The target is the transcription elongation factor GreAB from unclassified Elusimicrobiota, or possibly one domain of it.

Target sequence: MSRAFIKEDGPGNDDLPERPLSPEPNYVTPRGLAMLRERARELAALRQELKKASDDPLAAGKLKETERDLRYASARVESALLVDNAGRDASDVLFGAVVEARDADGAVHRFSIVGQDEADAASDRLSWTSPLARALFGSKAGDTVVWPREEGERTLEIVKVSYPPNT

Starting binder sequence: QYFSQEMIDEILALIREYKKEIRDLRKKAKEGKDKEEAAKELEETGLDYFIAAQILLYMQQQRSKQAQ

This is the structural model for those sequences.
Amino acid sequence: MSRAFIKEDGPGNDDLPERPLSPEPNYVTPRGLAMLRERARELAALRQELKKASDDPLAAGKLKETERDLRYASARVESALLVDNAGRDASDVLFGAVVEARDADGAVHRFSIVGQDEADAASDRLSWTSPLARALFGSKAGDTVVWPREEGERTLEIVKVSYPPNT
Amino acid sequence: QYFSQEMIDEILALIREYKKEIRDLRKKAKEGKDKEEAAKELEETGLDYFIAAQILLYMQQQRSKQAQ
């Protein structure tokens, strides 16, 4: 790739956007809190390694990104509000629930309701603030909920609600 | 602050009542002659539901904190 297609990566990239902090309460699962703490540790270690090469423009740019991400992770650890429902014998969808739901095509989805930093669409981990998590919250097995999607609403039938233990 | 299981169950019962109302209002907002009024009530009831859900989440967070 030519130099003309690469953004300036040098030490002068001082306007790197700060990662916004959500105004919502920072509820986390036990797994989510552990992951945030591990992420902060990893970023702190990476920062130290990048400081050793701070005269390299590529490392200086990565250092700024690492420090931005470390500020975010640290703030999220500090503001974390643990909600531990692991192993709970409850039938209602609450924070930390694993929800098995069947869509109209017969496909079974397994959603987890988790904190904002734990969200991951690839593993069906839903932020508790998302429209789908809101639609699921308070439901029981046998209930039907509307999955609010940009492509159009879909119906989900709740098959099972569970709270796996922390093992 | 400590919240009993009875208090949590009362909020859960309230949440279930709001979800029932939301289902009824969604039907009215799609079918009824008063679509715009039902849609406004749906937004209001949806907010009430969300507030109740956040209260429940707060209560559970407080119980988790006290169990530590």
């Amino acid at each position: 790739m030519s130099r003309a297609f690469i953004k300036e990566d040098g030490p002068g990239n001082d306007d790197l956007p700060e990662r916004p902090l959500s105004p919502e309460p920072n509820y986390v699962t036990p797994r989510g809190l552990a992951m945030l703490r591990e992420r902060a540790r990893e970023l702190a270690a990476l920062r130290q390694e990048l400081k050793k090469a701070s005269d390299d423009p590529l490392a200086a740019g990565k250092l700024k990104e690492t420090e931005r991400d470390l500020r975010y992770a640290s703030a999220r650890v500090e503001s974390a509000l643990l909600v531990d429902n692991a192993g709970r014998d409850a039938s209602d969808v609450l924070f930390g629930a694993v929800v098995e739901a069947r869509d109209a095509d017969g496909a079974v989805h397994r959603f987890s309701i988790v904190g904002q930093d734990e969200a991951d669409a690839a593993s069906d981990r839903l932020s508790w603030t998302s429209p789908l998590a809101r639609a699921l919250f308070g439901s029981k097995a046998g209930d039907t909920v509307v999955w609010p999607r940009e492509e159009g609403e879909r119906t989900l039938e709740i098959v099972k609600v569970s709270y796996p233990p922390n093992t | 602050q400590y919240f009993s299981q009875e208090m949590i169950d009362e909020i859960l019962a309230l949440i279930r009542e709001y979800k029932k109302e939301i289902r009824d209002l969604r039907k009215k907002a799609k079918e009824g002659k008063d679509k715009e009024e039902a849609a406004k009530e749906l937004e209001e009831t949806g907010l009430d539901y969300f507030i109740a859900a956040q209260i429940l989440l707060y209560m559970q967070q407080q119980r988790s904190k006290q169990a530590q």

All structures and binding outcomes described here were computed, and none was measured.

The first variant, Q60A+S64K, altered the binder's second helix, where Gln60 lay against target Leu94 and Ser64 touched target Val83 while hydrogen bonding to the backbone of Asp84. The pair likely made a much looser binder than the starting design, which remained the template. No reliable bound structure emerged, but the loss of the serine hydroxyl and the crowding of a target loop by lysine were plausible causes.

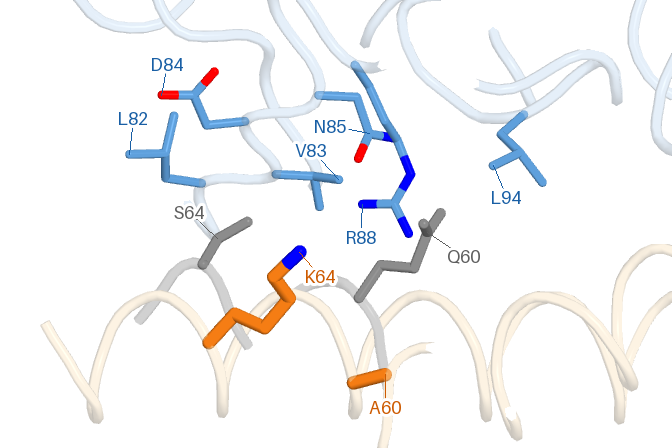
Q60A+S64K overlaid on the template's pose near target Val83, Asp84 and Leu94, with old side chains gray, new ones orange and target residues blue. In every panel, a dashed line is a polar contact in that particular model; the text goes by what most predictions agree on, which may be fewer bonds.

S64T changed only the serine beside target Val83 and Asp84. Judged against the template, its predicted hold was firmer, and it became the new template. Threonine kept the backbone hydrogen bond and extended its contact to target Leu82 and Asp84, suggesting that the added methyl group filled space without displacing the hydroxyl.

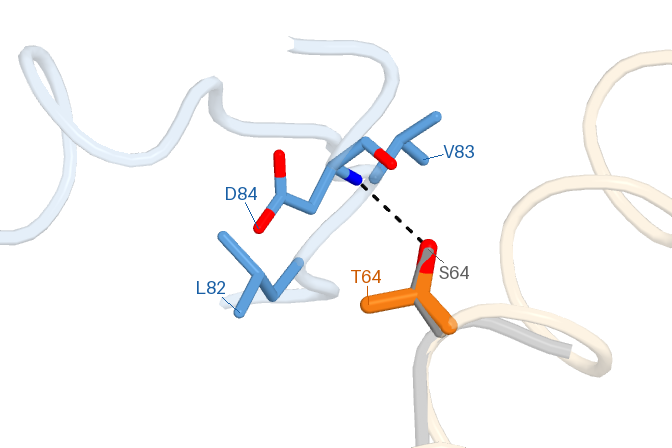
S64T beside target Leu82, Val83 and Asp84.

Q54R+L56D replaced second-helix residues that rested on target Trp128 and Phe137, respectively. Computed affinity decreased sharply, and the template was kept. The variant could not be placed with confidence. Both replacements brought charge to an aromatic surface, and burying aspartate in place of leucine would be especially costly.

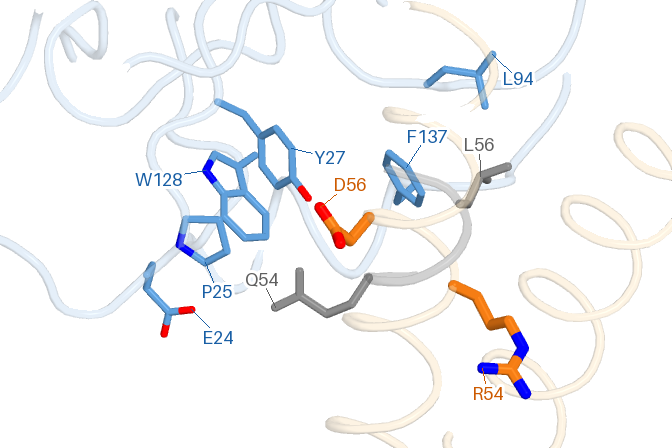
Q54R+L56D overlaid on the template's pose near target Trp128 and Phe137.

In Q61F+T64M, the glutamine had contacted target Tyr27, Leu81 and Val83, and the threonine had gripped the target's Leu82–Asp84 stretch. These replacements were predicted to loosen binding greatly and were discarded. Without a dependable structure the cause was uncertain, although both side chains were bulkier and methionine could not reproduce the hydroxyl's hydrogen bond.

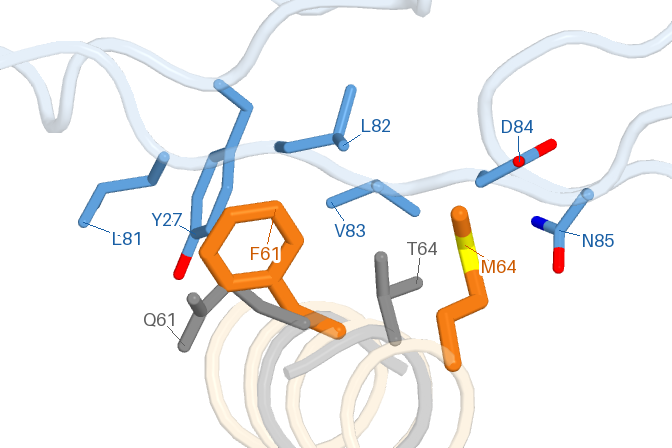
Q61F+T64M overlaid on the template's pose near target Tyr27 and Leu81 to Asp84.

Q5R+R16Y lay in the binder's first helix, where Gln5 grazed target Arg88 and Arg16 leaned on target Lys140. The modelled hold was far looser than the template's, and neither replacement was retained. Again no trustworthy pose was found. Arg5 may have been repelled by target Arg88, while Tyr16 gave up the charge that had paired with target Asp92 in the starting design.

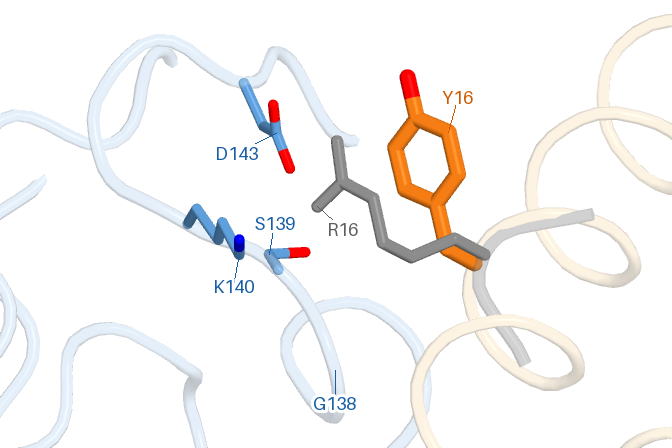
R16Y overlaid on the template's pose near target Lys140 and Asp143.

A53M+Q61A enlarged a binder residue touching target Phe137 and shortened the one touching target Tyr27, Leu81 and Val83. Predicted affinity increased, and this variant became the template. Met53 reached target Trp128 and Arg134 as well as Phe137, Ala61 retained only Tyr27, and binder Leu57 gained contact with Phe137. Flexible, nonpolar methionine probably filled out the aromatic patch, though its contribution could not be separated from that of the smaller residue at 61.

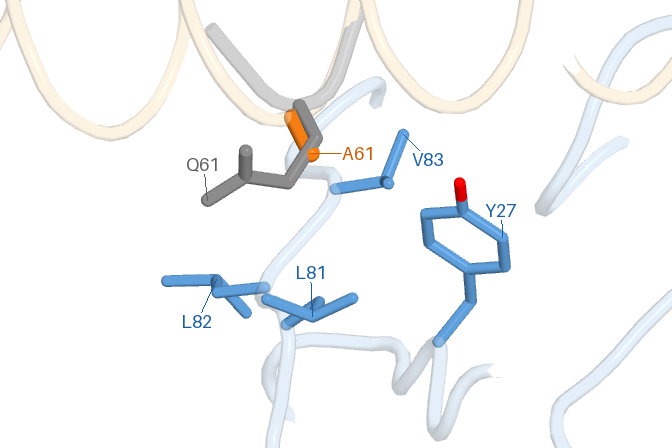
Q61A beside target Tyr27, Leu81 and Val83.

R16P removed the binder arginine that formed a salt bridge with target Asp92 while lying near the like-charged Lys140. It likely made a looser binder, so the template stood. Proline made no lasting contact with the target, and binder Leu57 lost target Phe137, although binder Ile15 now met target Gly138. The missing salt bridge and proline's tendency to disrupt helices could both have contributed.

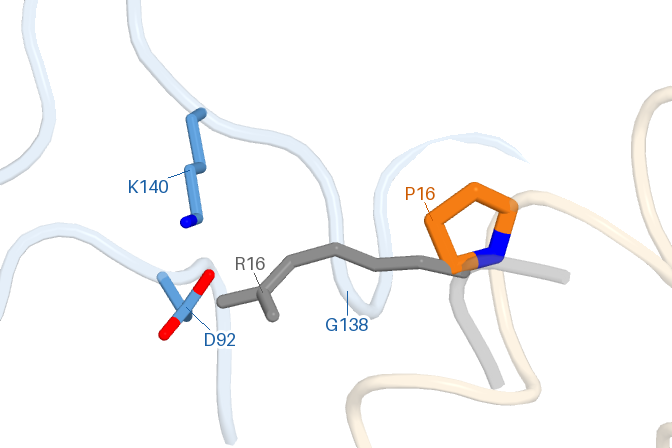
R16P near target Asp92, Gly138 and Lys140.

G46I+L57I combined a second-helix glycine that had no persistent target contact with the leucine seated among target Tyr27, Phe95, Trp128 and Phe137. The computed hold was firmer than the template's, and both replacements were carried forward. Ile57 touched the same aromatic residues, and Ile46 stayed clear of the target. Elsewhere, binder Gln60 gained a hydrogen bond to target Asn85, and binder Arg26 lost contact with target Val146. The contacts offered no clear explanation; a better fit at 57 or a steadier helix without glycine was possible.

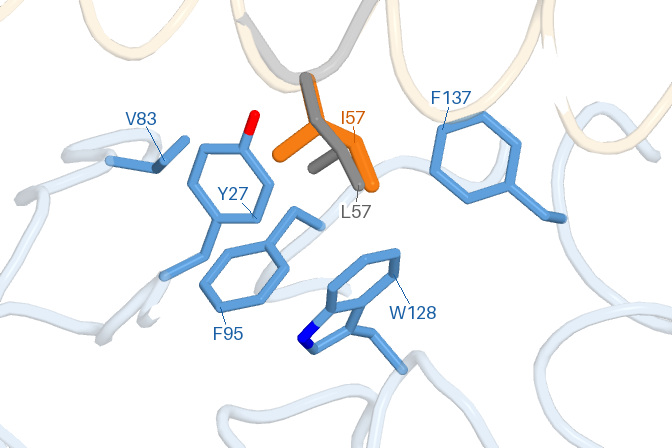
L57I among target Tyr27, Phe95, Trp128 and Phe137.

L56V shortened the binder leucine resting against target Phe137. Predicted affinity was maintained, and the template was left unchanged. Valine still reached the ring, so a smaller nonpolar side chain appeared sufficient here.

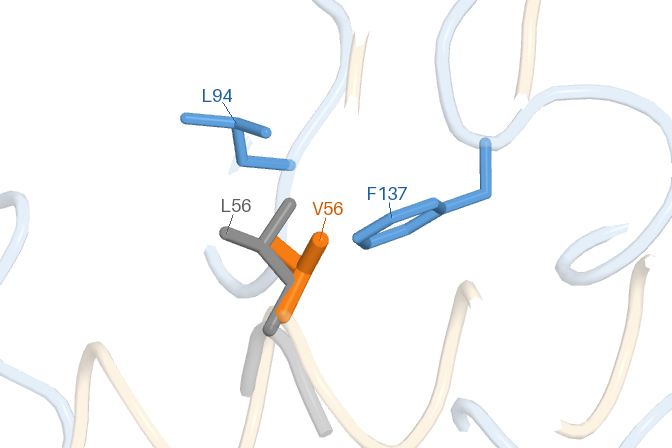
L56V near target Leu94 and Phe137.

K30A+Q60N replaced a first-helix lysine that formed a salt bridge with target Glu153 and the glutamine bonded to target Asn85. Together they were expected to loosen binding, and they were not adopted. Ala30 no longer engaged the target, and Asn60 bonded to target Arg88 instead. Binder Arg26 also lost its bridge to Glu153, binder Lys19 left target Gly138, and binder Arg63 approached the like-charged Arg88. The loss of charge pairing at Glu153 was a reasonable, though not isolated, cause.

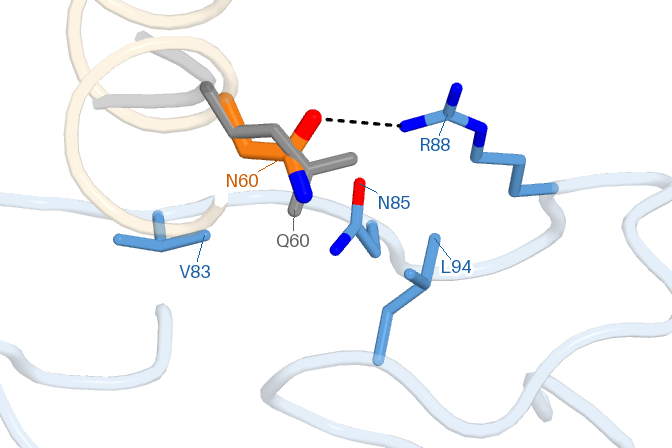
Q60N near target Asn85 and Arg88.

Y58H+T64D involved the binder tyrosine joined to target Tyr27 by a backbone hydrogen bond and the threonine lying against target Leu82 and Asp84. Judged against the template, the predicted hold was far looser, and the variant was dropped. His58 only brushed Tyr27, while Asp64 kept the bond to the Asp84 backbone but lost Leu82. Binder Gln54 gained contact with target Pro25, and binder Arg63 neared target Arg88. Placing one aspartate against another may have added repulsion to the weakened contact at Tyr27.

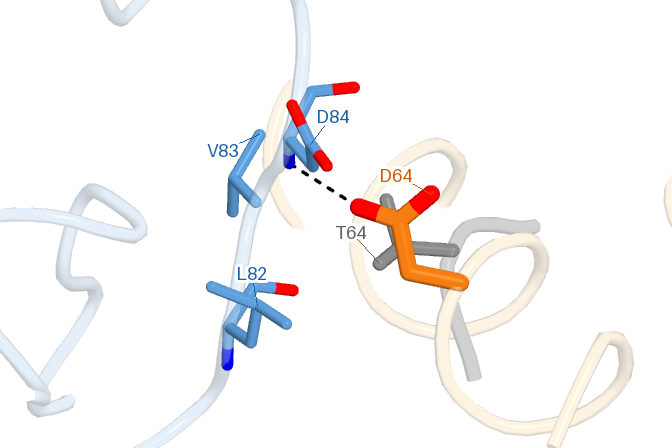
T64D beside target Leu82, Val83 and Asp84.

K19T+A61F changed the alanine next to target Tyr27 and a first-helix lysine that lay along target Phe137 to Ser139, hydrogen bonding to Ser139 and the backbones of Ala135 and Phe137. Modelled affinity decreased greatly, leaving the template in place. Thr19 lost all of these contacts, presumably because it was too short, whereas Phe61 touched target Tyr27 and Leu81. Binder Arg16 gained bonds to target Gly138 and Asp143, and binder Arg63 moved near target Arg88. The lost lysine network was a likely cause, but phenylalanine at 61 had also featured in an earlier predicted decline.

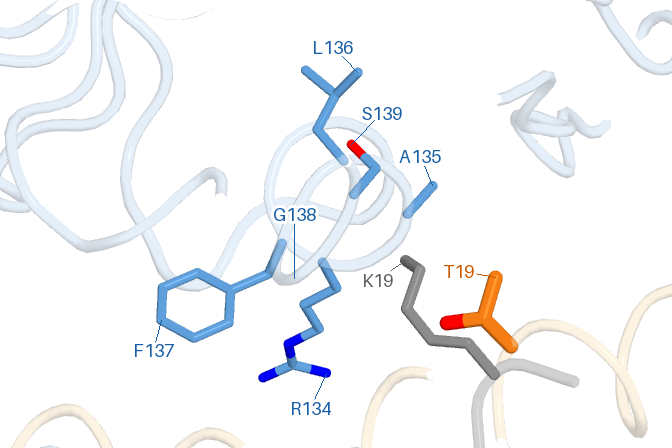
K19T beside target Ala135 to Ser139.

L12S+R16Q replaced the first-helix residues that met target Asp92, the leucine by close contact and the arginine by a salt bridge; the arginine also touched target Lys140. The pair likely made a far looser binder and was set aside. Ser12 scarcely reached Asp92, and Gln16 bonded to the backbone of target Gly138 instead. Relieving the like-charge approach to Lys140 apparently did not make up for releasing Asp92.

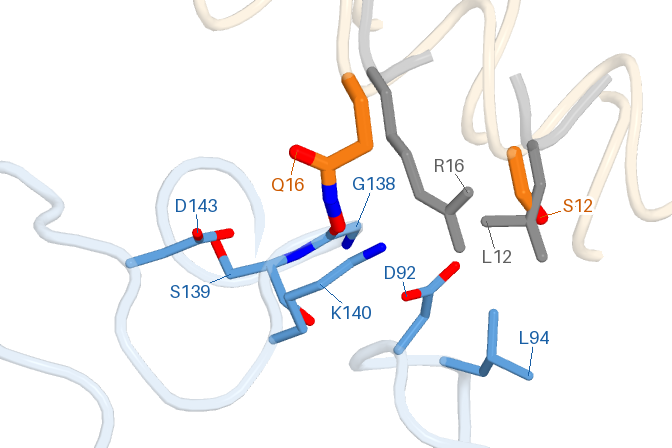
L12S+R16Q near target Asp92, Gly138 and Lys140.

K19R+L56V paired a change to the binder lysine along target Ala135 to Ser139 with the shortening of the leucine on target Phe137. The computed hold was neither firmer nor looser, and the template was retained. Arg19 preserved the backbone hydrogen bonds and still touched target Ser139, though without bonding to it, and Val56 stayed on Phe137. A long, positive hydrogen-bond donor therefore seemed to matter more at 19 than lysine itself.

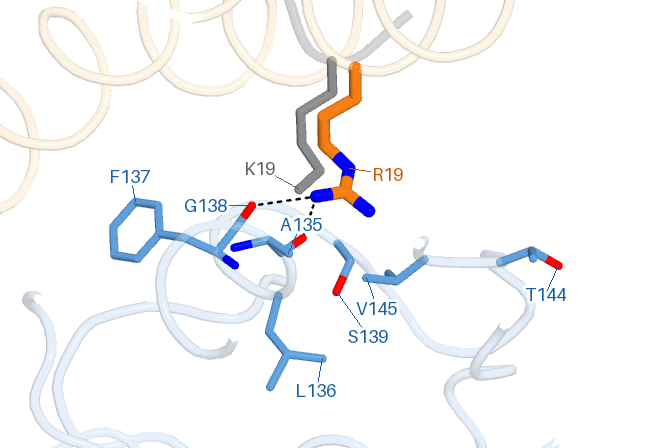
K19R beside target Ala135, Phe137 and Ser139.

I22E introduced a charge at a first-helix position that made no regular contact with the target. Predicted affinity decreased, and isoleucine was kept. Glutamate did not engage the target either, yet the distant bond between binder Gln60 and target Asn85 disappeared. An indirect effect on how the binder's helices fitted together was possible, but the contacts did not establish it.

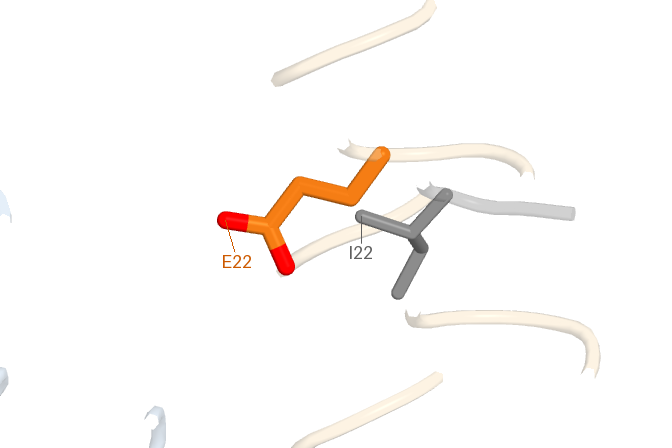
I22E, with no target residue close enough to be drawn.

Q54M+A61V replaced the binder residues touching target Trp128 and Tyr27, respectively. It likely made a looser binder than the template, which was kept. Met54 added target Pro25 and a backbone hydrogen bond with Tyr27, and Val61 added target Leu81 and Val83, but binder Lys19 lost target Gly138 and binder Arg26 lost its bridge to target Glu153. Added bulk on the second helix may have shifted the binder at the expense of the first.

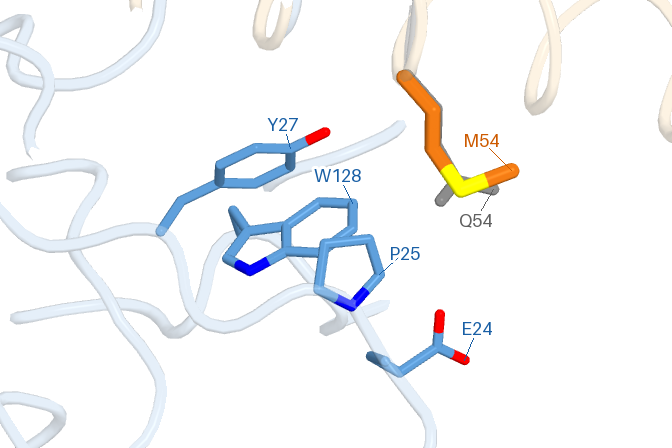
Q54M near target Pro25, Tyr27 and Trp128.

F50T removed the second-helix aromatic ring that lay against target Arg134. Judged against the template, the predicted hold was essentially the same, and phenylalanine was retained. Threonine made only marginal contact with Arg134, implying that the ring had contributed little.

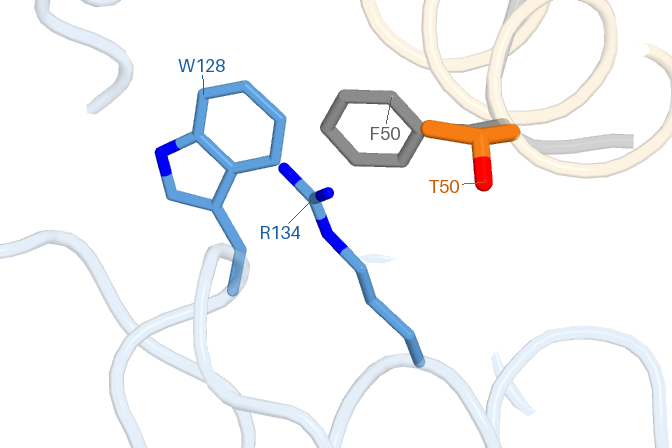
F50T near target Trp128 and Arg134.

Q60D+T64V replaced the binder residues hydrogen bonded to target Asn85 and to the backbone of target Asp84. Computed affinity decreased sharply, and the variant was not taken forward. Asp60 formed a salt bridge with target Arg88, while Val64 touched Asp84 without bonding to it and lost target Leu82. Binder Arg63 took up Asn85 close to the like-charged Arg88, binder Leu56 gained target Leu94, and binder Lys19 lost target Gly138. Since valine resembles threonine without its hydroxyl, the missing hydrogen bond was a plausible cause, although Asp60 may have shared the responsibility.

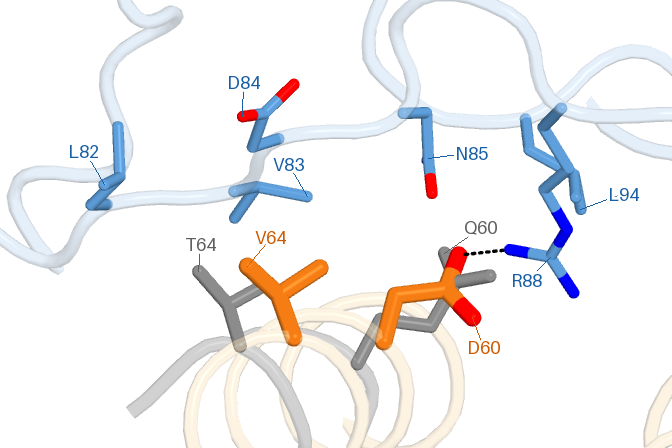
Q60D+T64V near target Leu82, Asp84, Asn85 and Arg88.

The best design overall carried G46I+A53M+L57I+Q61A+S64T. It was predicted to bind far more tightly than the starting design, with a confidently modelled interface.

Final binder sequence: QYFSQEMIDEILALIREYKKEIRDLRKKAKEGKDKEEAAKELEETILDYFIAMQILIYMQAQRTKQAQ

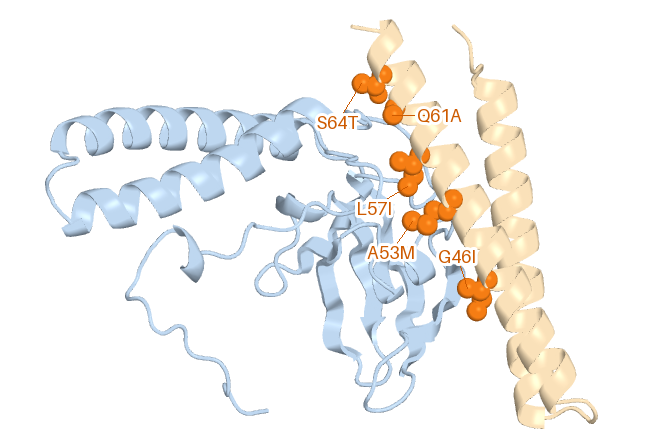
The final complex, with the target pale blue, the binder pale orange and side chains that differ from the start as orange spheres.

Overall, the predictions favored a nonpolar face on the binder's second helix against target Tyr27, Phe95, Trp128 and Phe137, with methionine at 53, isoleucine at 57 and leucine or valine at 56. Beside it they favored alanine at 61, Tyr58 at target Tyr27, glutamine at 60 for target Asn85, and a small hydroxyl side chain at 64, preferably threonine, for the backbone of target Asp84. Binder Tyr49 bonded to the backbones of target Arg134 and Phe137 but was never varied, whereas the ring at 50 appeared dispensable.

On the first helix, the favored arrangement was Leu12 and Arg16 at target Asp92, lysine or arginine at 19 for the backbones of target Ala135 and Phe137, and Arg26 and Lys30 at target Glu153. The predictions argued against charge on the aromatic patch, bulk at 61 or 64, loss of the hydroxyl at 64 and shortening of these basic side chains, although that evidence came mostly from paired replacements. Proline at 16 and glutamate at 22 were each disfavored alone. New contacts were not enough to improve predicted binding when established ones were lost in exchange.